# Fitting an antibody Fv to the helical face of a sterol-binding protein

A surface rich in methionine is greasy and pliable, and it offers few directional interactions. A binder has to cover it with side chains of the right shape while accommodating the polar groups nearby. That is the problem posed by this largely helical site on a sterol-binding protein from Hyphomonas pacifica. The structures and binding effects described here all come from structure prediction, so they are presumably sensible guesses, but none has been measured.

Target sequence: MDLAELTAKADSAVEPGGDFTKKVKFDFGDVGKLFIDGAAGKADNSDGDADATIKVTWDDFVKIAQGAMDPTMAFMQGKLKVEGDMSVAMQLQSLMKKFA

Starting Fv: VH: QVQLVQSGAEVKKPGASVKVSCKASGYTFTYYINNWVRQATGQGLEWMGGMLEPRGLIGYAQKFQGRVTMTTNTAISTAYMELSSLRSEDTAVYYCVRERFNLWNLKDKEEVEPWGQGTLVTVSS VL: QSVLTQPPSASGTPGQRVTISCSGSSSNIGYGFVSWYQQLPGTAPKLLIYSNDNRPSGVPDRFSGSKSGTSASLAIGGLQSEDEADYYCAALWFSQQLHYVFGGGTRLTVL

This is the structural model for those sequences.
């Protein structure tokens, strides 16, 4: 899976009027960004302002999505960092399950 | 079995400080929130503050900000709560409480985690 | 500074289903995770429900939790005399720090 495929999955998974209404950004460093606008029901690769930013390497993100790395452990070890509203980041649970 | 054992009852004068300890045993979880909650006689539960272990992300209830300090000694699995500038209205039972933390994975089934037995702190002149 | 509102009392007869409400706001229950605690007279509280609707091992399945919008609810089915206790909702959420708040409690009487 590459970033373009992930972005397409995220865009399909987030619908207007769904449970997630905030803005979240994944920052994969040099690989790029995934920006999710929950209210608009879309995702792209823009670098906009978000309610929460999740900083993680692409390789670690892929491991988390595949179930090979525990996201709670990654957060506690600093491999995954959350900037901004942590409660917004935690609301991503159902979306993260769809990236498997 | 999971167990939280607190230090014994204390009698303090107004203006003093108290430090309550809470030793954990039987826990297999590495990541948890350690909370301190108090209850005056005939009153409800009042959260004082908590710390996300081992990351150390901390929060204090605004009412206690500046008077409460929470620390841990992980080598002996012990958490501490210190409350300074005691007043008579601080007379209460003080409980330590742990809960498991998950970022994106809610546990399907957790064992019942007992609270600490409570520590009565009496503030009187 | 959010406050969770519970009715101060509730009652039911054995065998009935009782619900206890917990009203909050978008900043606490709306974003956060709800727990429910039972406190029998003279004892420390005991966890009944965590993460909105999960039951720990050893808690009977007649206890259930739910969350909708800015409110949460504890349901007790098949009410028994030993269910007479105080019940507290609590909300956990994160902003720039850890936040946790208890409701005022509900005294349940089994008639």
């Amino acid at each position: 899976m590459d970033l373009a495929e992930l972005t397409a999955k995220a865009d399909s998974a987030v619908e207007p009027g769904g449970d997630f209404t905030k803005k979240v950004k994944f920052d994969f460093g040099d690989v790029g960004k995934l920006f999710i606008d929950g209210a608009a029901g879309k995702a792209d690769n823009s670098d906009g302002d978000a309610d929460a930013t999740i900083k993680v390497t692409w390789d670690d993100f892929v491991k988390i999505a595949q179930g090979a790395m525990d996201p709670t452990m990654a957060f506690m070890q600093g491999k995954l960092k959350v900037e901004g509203d942590m409660s917004v980041a935690m609301q991503l649970q159902s979306l993260m399950k769809k990236f498997a | 079995q999971v167990q939280l054992v607190q230090s014994g009852a204390e009698v303090k004068k107004p203006g003093a400080s108290v430090k309550v300890s809470c030793k954990a045993s039987g826990y297999t979880f590495t990541y948890y929130i350690n909370n301190w909650v108090r209850q005056a006689t005939g009153q409800g539960l009042e959260w004082m503050g908590g710390m996300l272990e081992p990351r150390g992300l901390i929060g204090y209830a605004q009412k206690f900000q500046g008077r409460v300090t929470m620390t841990t000694n992980t080598a002996i699995s012990t958490a501490y709560m210190e409350l300074s500038s005691l007043r008579s209205e601080d007379t209460a039972v003080y409980y330590c409480v742990r809960e498991r933390f998950n970022l994106w994975n809610l546990k399907d089934k957790e064992e019942v985690e007992p609270w600490g037995q409570g520590t009565l702190v009496t503030v009187s002149s | 500074q959010s406050v969770l509102t519970q009715p101060p009392s509730a009652s039911g007869t054995p065998g009935q289903r009782v619900t206890i409400s917990c009203s909050g706001s978008s900043s606490n229950i709306g974003y956060g995770f709800v727990s429910w605690y039972q406190q029998l007279p003279g004892t420390a509280p005991k966890l009944l429900i965590y993460s909105n609707d999960n039951r720990p091992s050893g808690v009977p399945d007649r206890f259930s939790g739910s969350k909708s919008g800015t409110s949460a609810s504890l349901a007790i089915g098949g009410l028994q005399s030993e269910d007479e206790a105080d019940y507290y909702c609590a909300a956990l959420w994160f902003s720039q720090q850890l936040h946790y708040v208890f409701g005022g409690g509900t005294r349940l009487t089994v008639l």

Numbering runs sequentially along each chain. Binder residues carry a VH or VL label, and unlabelled residues belong to the target. Each candidate is built on, and compared with, the best design so far, called the parent sequence.

## VH CDR3 and the hydrophobic patch

At the start, VH F101 lies across T72, M76, M86 and M90, while VH W104 reaches in among F26, I54, P71, L80, M90 and M96.

The first candidate is VH N105→I/K107→R. The asparagine hydrogen-bonds to Q93 through its backbone, and the lysine has no lasting contact. The pair is predicted to boost binding and becomes the parent sequence. VH I105 keeps the bond and adds side-chain contact with Q93, VH R107 grazes G67, and VH L106 settles against M96 and K97, although VL Y31 leaves K22. A better-seated loop may explain the gain.

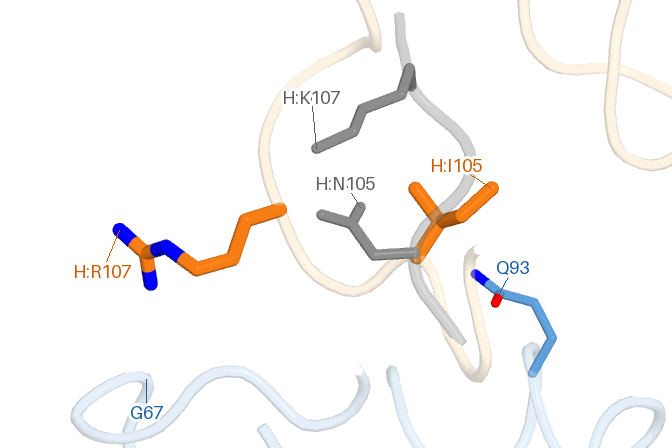
VH N105→I/K107→R near target G67 and Q93, with old side chains gray, new ones orange and target residues blue. Only one of the repeated predictions is pictured each time, with dashes for its possible hydrogen bonds; the text follows the consensus of the predictions, so the two can differ.

Next comes VH L52→Y/P54→A/L57→I/F101→Y. VH L52 rests on M76, VH P54 and VH L57 skim M76 and M86 respectively, and VH F101 spans T72, F75, M76, M86 and M90. This candidate is expected to be a much weaker binder. No reliable complex emerges. A hydroxyl forced among the methionines could be costly, but any of the mutations may contribute.

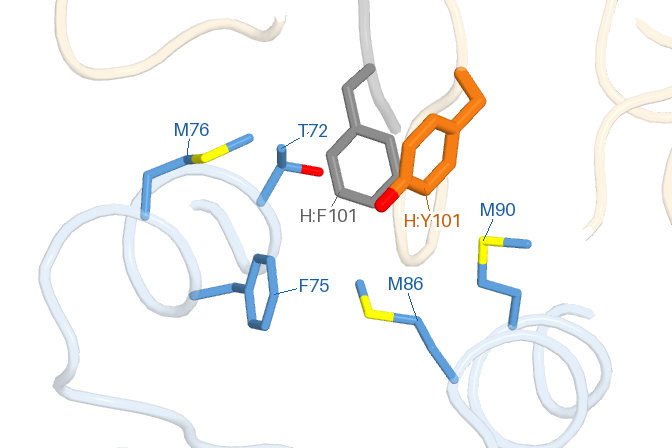
VH F101→Y beside target T72, F75, M76, M86 and M90.

VH F101→L/R107→Y replaces that same phenyl ring, along with the arginine near G67. It is predicted to bind more weakly. VH Y107 gains hydrogen bonds to the backbone of A65 and G67, but VH L101 retains only T72. Leucine seems too small to bridge the patch, and the new bonds at the edge apparently do not compensate.

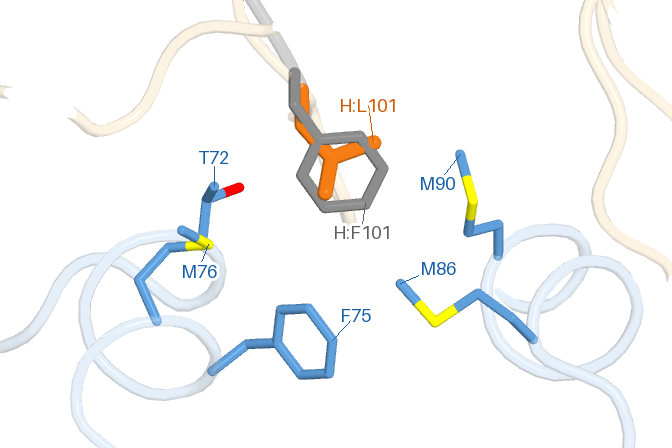
VH F101→L with target T72, F75, M76, M86 and M90.

In VH Y31→I/P54→I/N102→L/W104→R, the tyrosine covers M73 and M76, the proline skims M76, and the asparagine brushes T72 and M90. The tryptophan occupies the pocket around I54, L80 and L92 and hydrogen-bonds to the backbone of A89. The set is predicted to diminish binding sharply, leaving the binder without a dependable placement. Burying arginine in a nonpolar pocket is the most obvious suspect, though it is not tested alone.

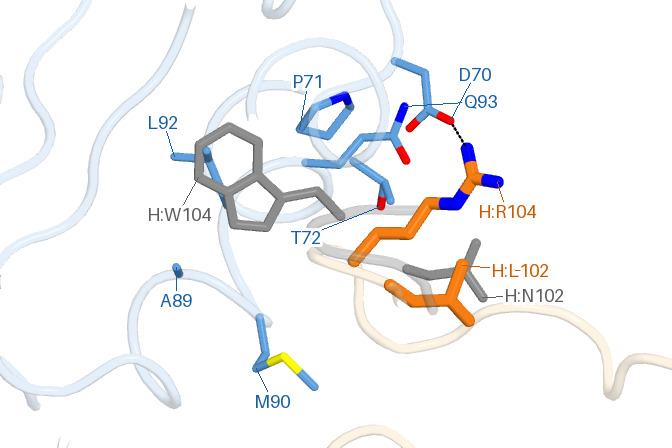
VH W104→R/N102→L near target P71, T72, A89, M90 and L92.

Another candidate combines VH F101→M/W104→Y/L106→I with VL G30→P. It changes both central aromatics, the leucine against P71, M96 and K97, and a glycine just reaching Q91. The combination is predicted to be strongly deleterious, and its pose is uncertain. Hydrophobic character alone may be insufficient, since methionine lacks a flat ring and tyrosine cannot reproduce the outline of an indole.

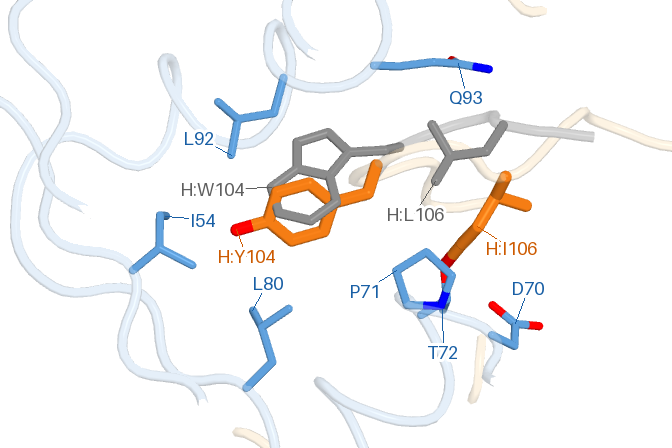
VH W104→Y/L106→I near target I54, P71, L80, L92 and Q93.

## VH CDR2 and the VL rim

VH L52→V/R55→Y alters the leucine on M76 and an arginine that lies along F75 and M76 while hydrogen-bonding to the F75 backbone. The prediction is for weaker binding. VH V52 falls short of the target, and VH Y55 keeps only nonpolar contact with F75. This edge appears to need reach and a flexible hydrogen-bond donor.

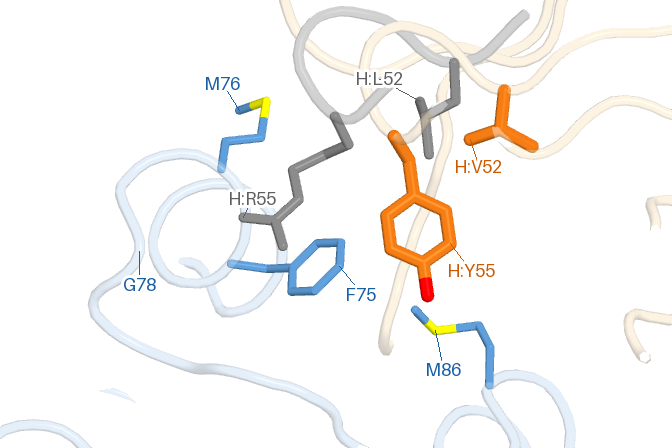
VH R55→Y/L52→V near target F75, M76 and M86.

VH N102→H/L106→F is tried with VL G30→S/F94→R. VH N102 and VL G30 make only glancing contacts, VH L106 meets P71, M96 and K97, and VL F94 covers M86 and M90 with its backbone bonded to S87. The candidate is expected to be a weaker binder. VL R94 preserves those contacts and adds a backbone bond to S87, but VH F106 holds only M96. VH H102 loses M90, and VL S30 loses Q91. Poorer fit at VH 106 or a charge beside the methionines could be responsible.

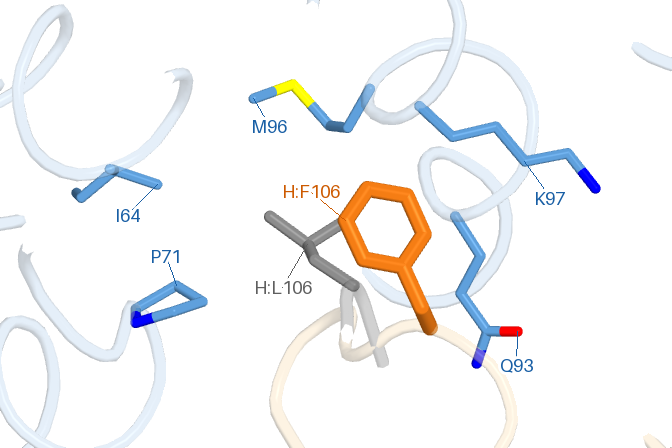
VH L106→F among target I64, P71, Q93, M96 and K97.

The pairing of VH R55→K with VL F33→E changes the donor to the F75 backbone and a ring that rests on M90 and Q91. It is predicted to bind more tightly and is adopted as the parent sequence. VH K55 reproduces the arginine's contacts, as a long chain ending in a donor should, whereas VL E33 only brushes M90. The ring is evidently dispensable here, but the contacts do not explain the gain.

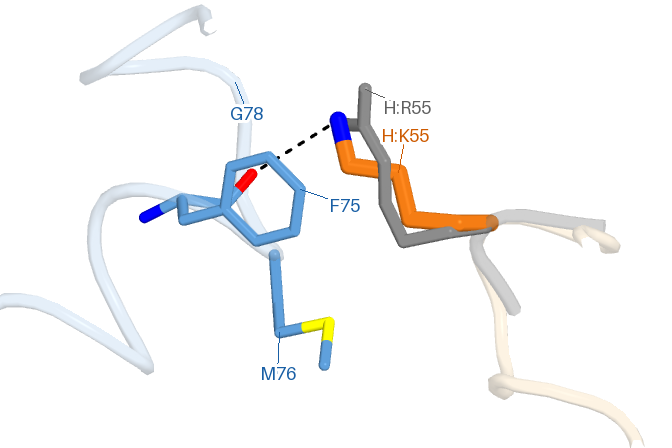
VH R55→K beside target F75, M76 and G78.

VL G30→R puts a long side chain where the glycine now touches nothing. The mutation is predicted to diminish binding. The arginine makes only faint contact with D19 and Q91, while VL Y31 abandons D85 and S87 for T21, K22 and Q91. Glycine may permit a loop shape that seats its neighbor better.

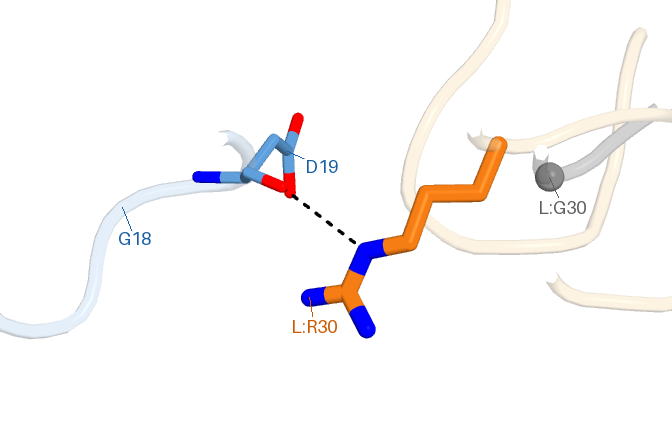
VL G30→R near target G18 and D19.

## The flanks of VH CDR3

VH I105→L/R107→N revisits the residue whose backbone binds Q93 and the arginine bordering G67. These mutations are predicted to be deleterious. VH L105 keeps the bond and VH Y31 picks up T72, but VH N107 is out of contact. Lost reach or altered branching in the loop might matter, though the contacts change little.

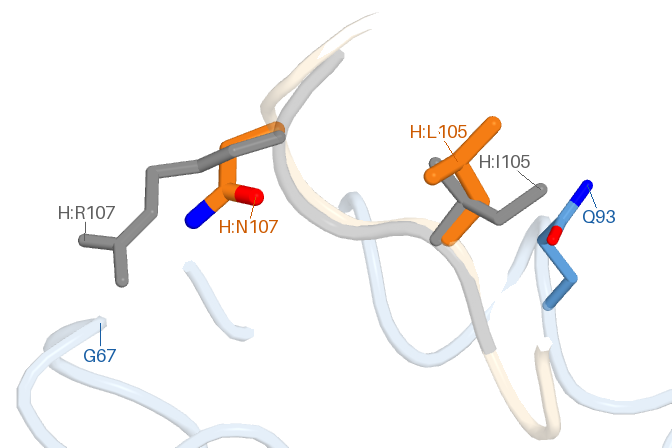
VH I105→L/R107→N near target G67 and Q93.

VH E113→N removes a negative charge from a position with no persistent target contact. It is predicted to be beneficial and is carried into the parent sequence. The asparagine also stays clear of the target, yet VH W104 regains F26 and VH L57 now lies against F75. The effect is presumably indirect, perhaps through the way the base of the loop positions its tip.

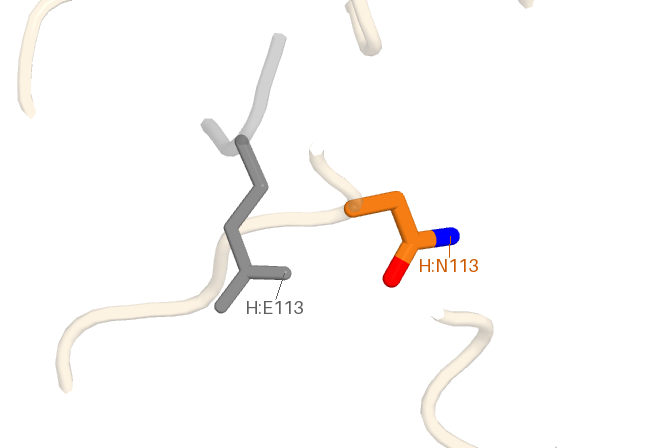
VH E113→N, with no target residue near enough to be drawn.

VH R100→K/I105→V/R107→Q/K109→R makes fairly conservative swaps. In the parent sequence, VH R100 and VH K109 form salt bridges with D70, VH I105 binds Q93, and VH R107 now hydrogen-bonds to the G67 backbone. A weaker binder is expected. VH R109 and VH V105 maintain their links, but VH K100 loses D70 and VH Q107 loses the bond to G67. The contacts with F26 and between VH L57 and F75 also vanish, suggesting that small changes on the flanks unsettle the core.

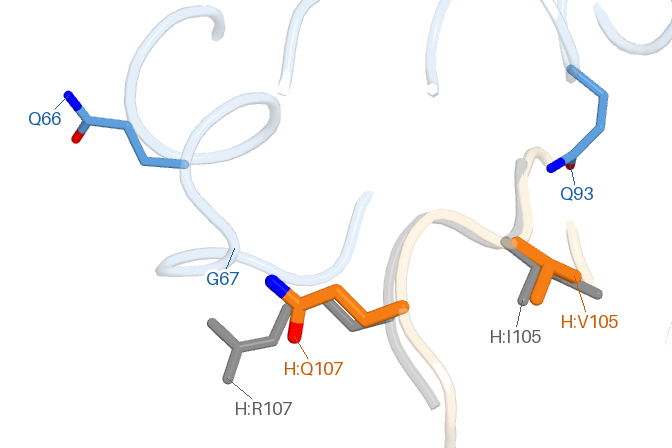
VH I105→V/R107→Q near target Q66, G67 and Q93.

## Contacts across both variable domains

VL F94→L exchanges the ring over M86 and M90, whose backbone binds S87, for an aliphatic group. On its own, this is predicted to diminish binding. Leucine keeps the same partners and VH R107 gains a bond to A65, but VH W104 loses F26 and VH L57 loses F75. The broader ring may help hold the whole Fv in register.

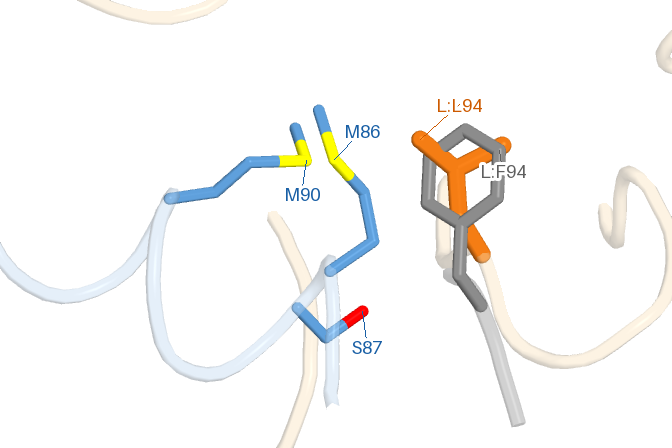
VL F94→L with target M86, S87 and M90.

VH F101→Y/L103→N/I105→W comes with VL Y31→F. Besides the central phenyl ring and the residue bonded to Q93, it replaces VH L103, which nestles among P71, L80, A89 and M90, and a tyrosine hydrogen-bonded to D85. The candidate is predicted to bind far more weakly, with no trustworthy arrangement of the complex. It plausibly has polarity in the wrong places, adding it to the greasy core and removing it beside D85.

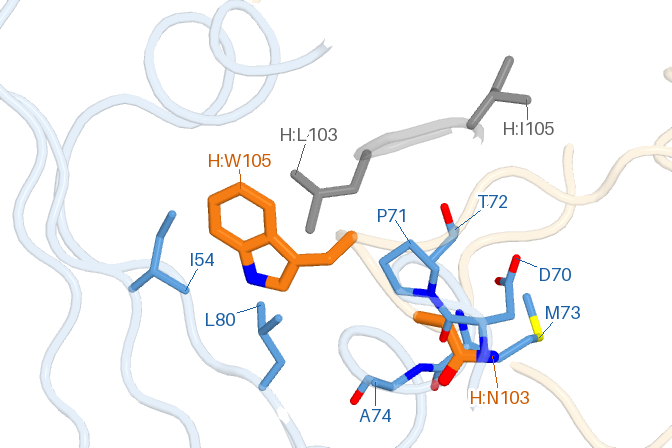
VH I105→W/L103→N laid onto the parent's pose near target P71, T72 and L80.

VH K55→R/I105→S is joined by VL Y31→K/E33→L. The original residues engage, in order, F75 and M76; Q93; D85, S87 and Q91; and M90. Together the mutations are predicted to be deleterious, and the pose shifts. VL L33 gains M86 and S87, and VL K31 moves to G84 and M86. However, VH S105 loses the bond to Q93, VH F101 leaves M90, and VH L103 leaves L80. Gains on the rim seem to come at the core's expense.

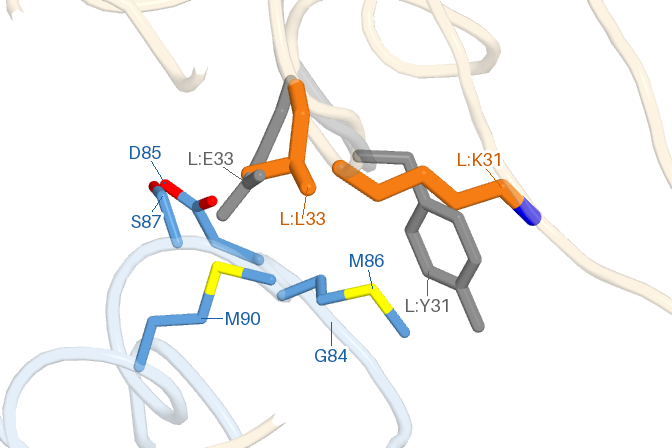
VL Y31→K/E33→L, with the old binder laid onto the new pose, near target G84, D85, M86, S87 and M90.

VH L52→Y, now tested alone, enlarges the side chain resting on M76. The result is expected to be a weaker binder. Tyrosine still touches M76, but VH F101 no longer does, and VH W104 loses F26. The larger ring probably crowds its neighbor off the methionine.

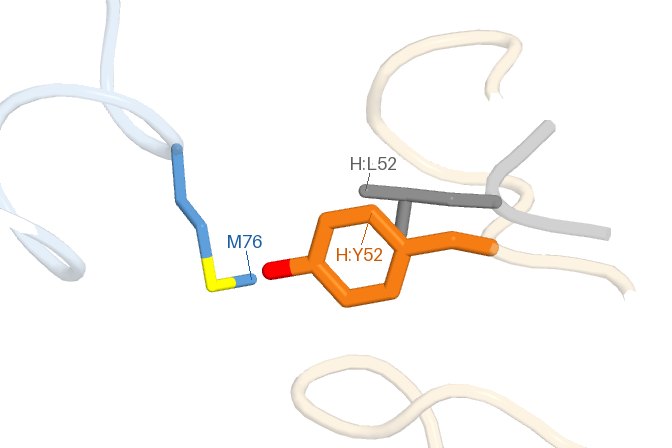
VH L52→Y beside target M76.

VH R100→S is combined with VL L92→F/W93→Y/Q96→G. The arginine pairs with D70, the tryptophan skims S87, and the other two have no regular contact. This candidate is predicted to boost binding and becomes the parent sequence. VH S100 gives up the salt bridge, VL F92 lightly meets M90, VL Y93 stays near S87, and VL G96 remains out of contact. VL CDR3 may be better shaped, but the contacts offer no clear explanation.

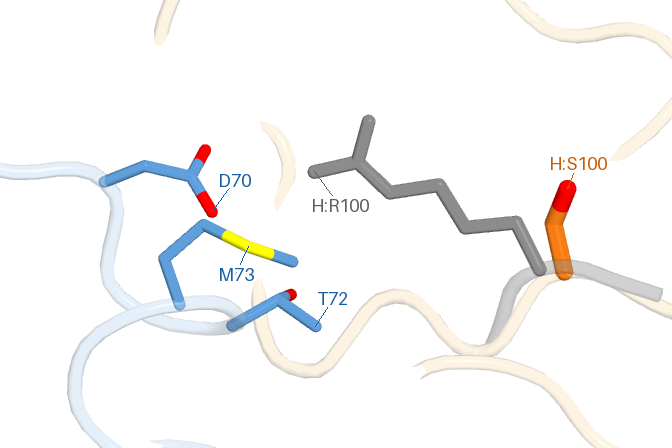
VH R100→S near target D70, T72 and M73.

## What the site asks of a binder

That candidate is the overall best, predicted to bind much more tightly than the starting Fv and with a confidently modelled interface. It carries VH R55→K/R100→S/N105→I/K107→R/E113→N and VL F33→E/L92→F/W93→Y/Q96→G.

Final Fv: VH: QVQLVQSGAEVKKPGASVKVSCKASGYTFTYYINNWVRQATGQGLEWMGGMLEPKGLIGYAQKFQGRVTMTTNTAISTAYMELSSLRSEDTAVYYCVRESFNLWILRDKEEVNPWGQGTLVTVSS VL: QSVLTQPPSASGTPGQRVTISCSGSSSNIGYGEVSWYQQLPGTAPKLLIYSNDNRPSGVPDRFSGSKSGTSASLAIGGLQSEDEADYYCAAFYFSGQLHYVFGGGTRLTVL

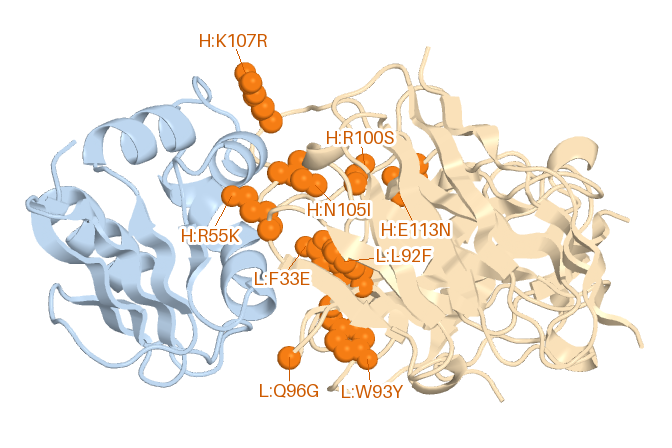
The final complex, with the target pale blue, the binder pale orange and side chains that differ from the start as orange spheres.

The predictions favor a closely fitted hydrophobic core. VH W104 fills the pocket lined by F26, I54, L80 and L92 and donates a hydrogen bond to A89. VH F101 spans the methionine patch, flanked by leucines at VH 103 and VH 106. The evidence for these residues comes from their contacts and from combined mutations. Single mutations more directly support phenylalanine at VL 94, leucine over tyrosine at VH 52, and glycine over arginine at VL 30.

Around the core, the models favor a long donor at VH 55 for the F75 backbone, tyrosine at VL 31 for D85, and isoleucine at VH 105 with its backbone bonded to Q93. VH K109 supplies a positive charge for D70, while the salt bridge from VH 100 appears expendable. Away from the target, neutral asparagine is preferred to glutamate at VH 113. The changes to avoid, on these predictions, are shrinking the central aromatics, placing polar groups in the core, and adding rim contacts that pull the core out of place.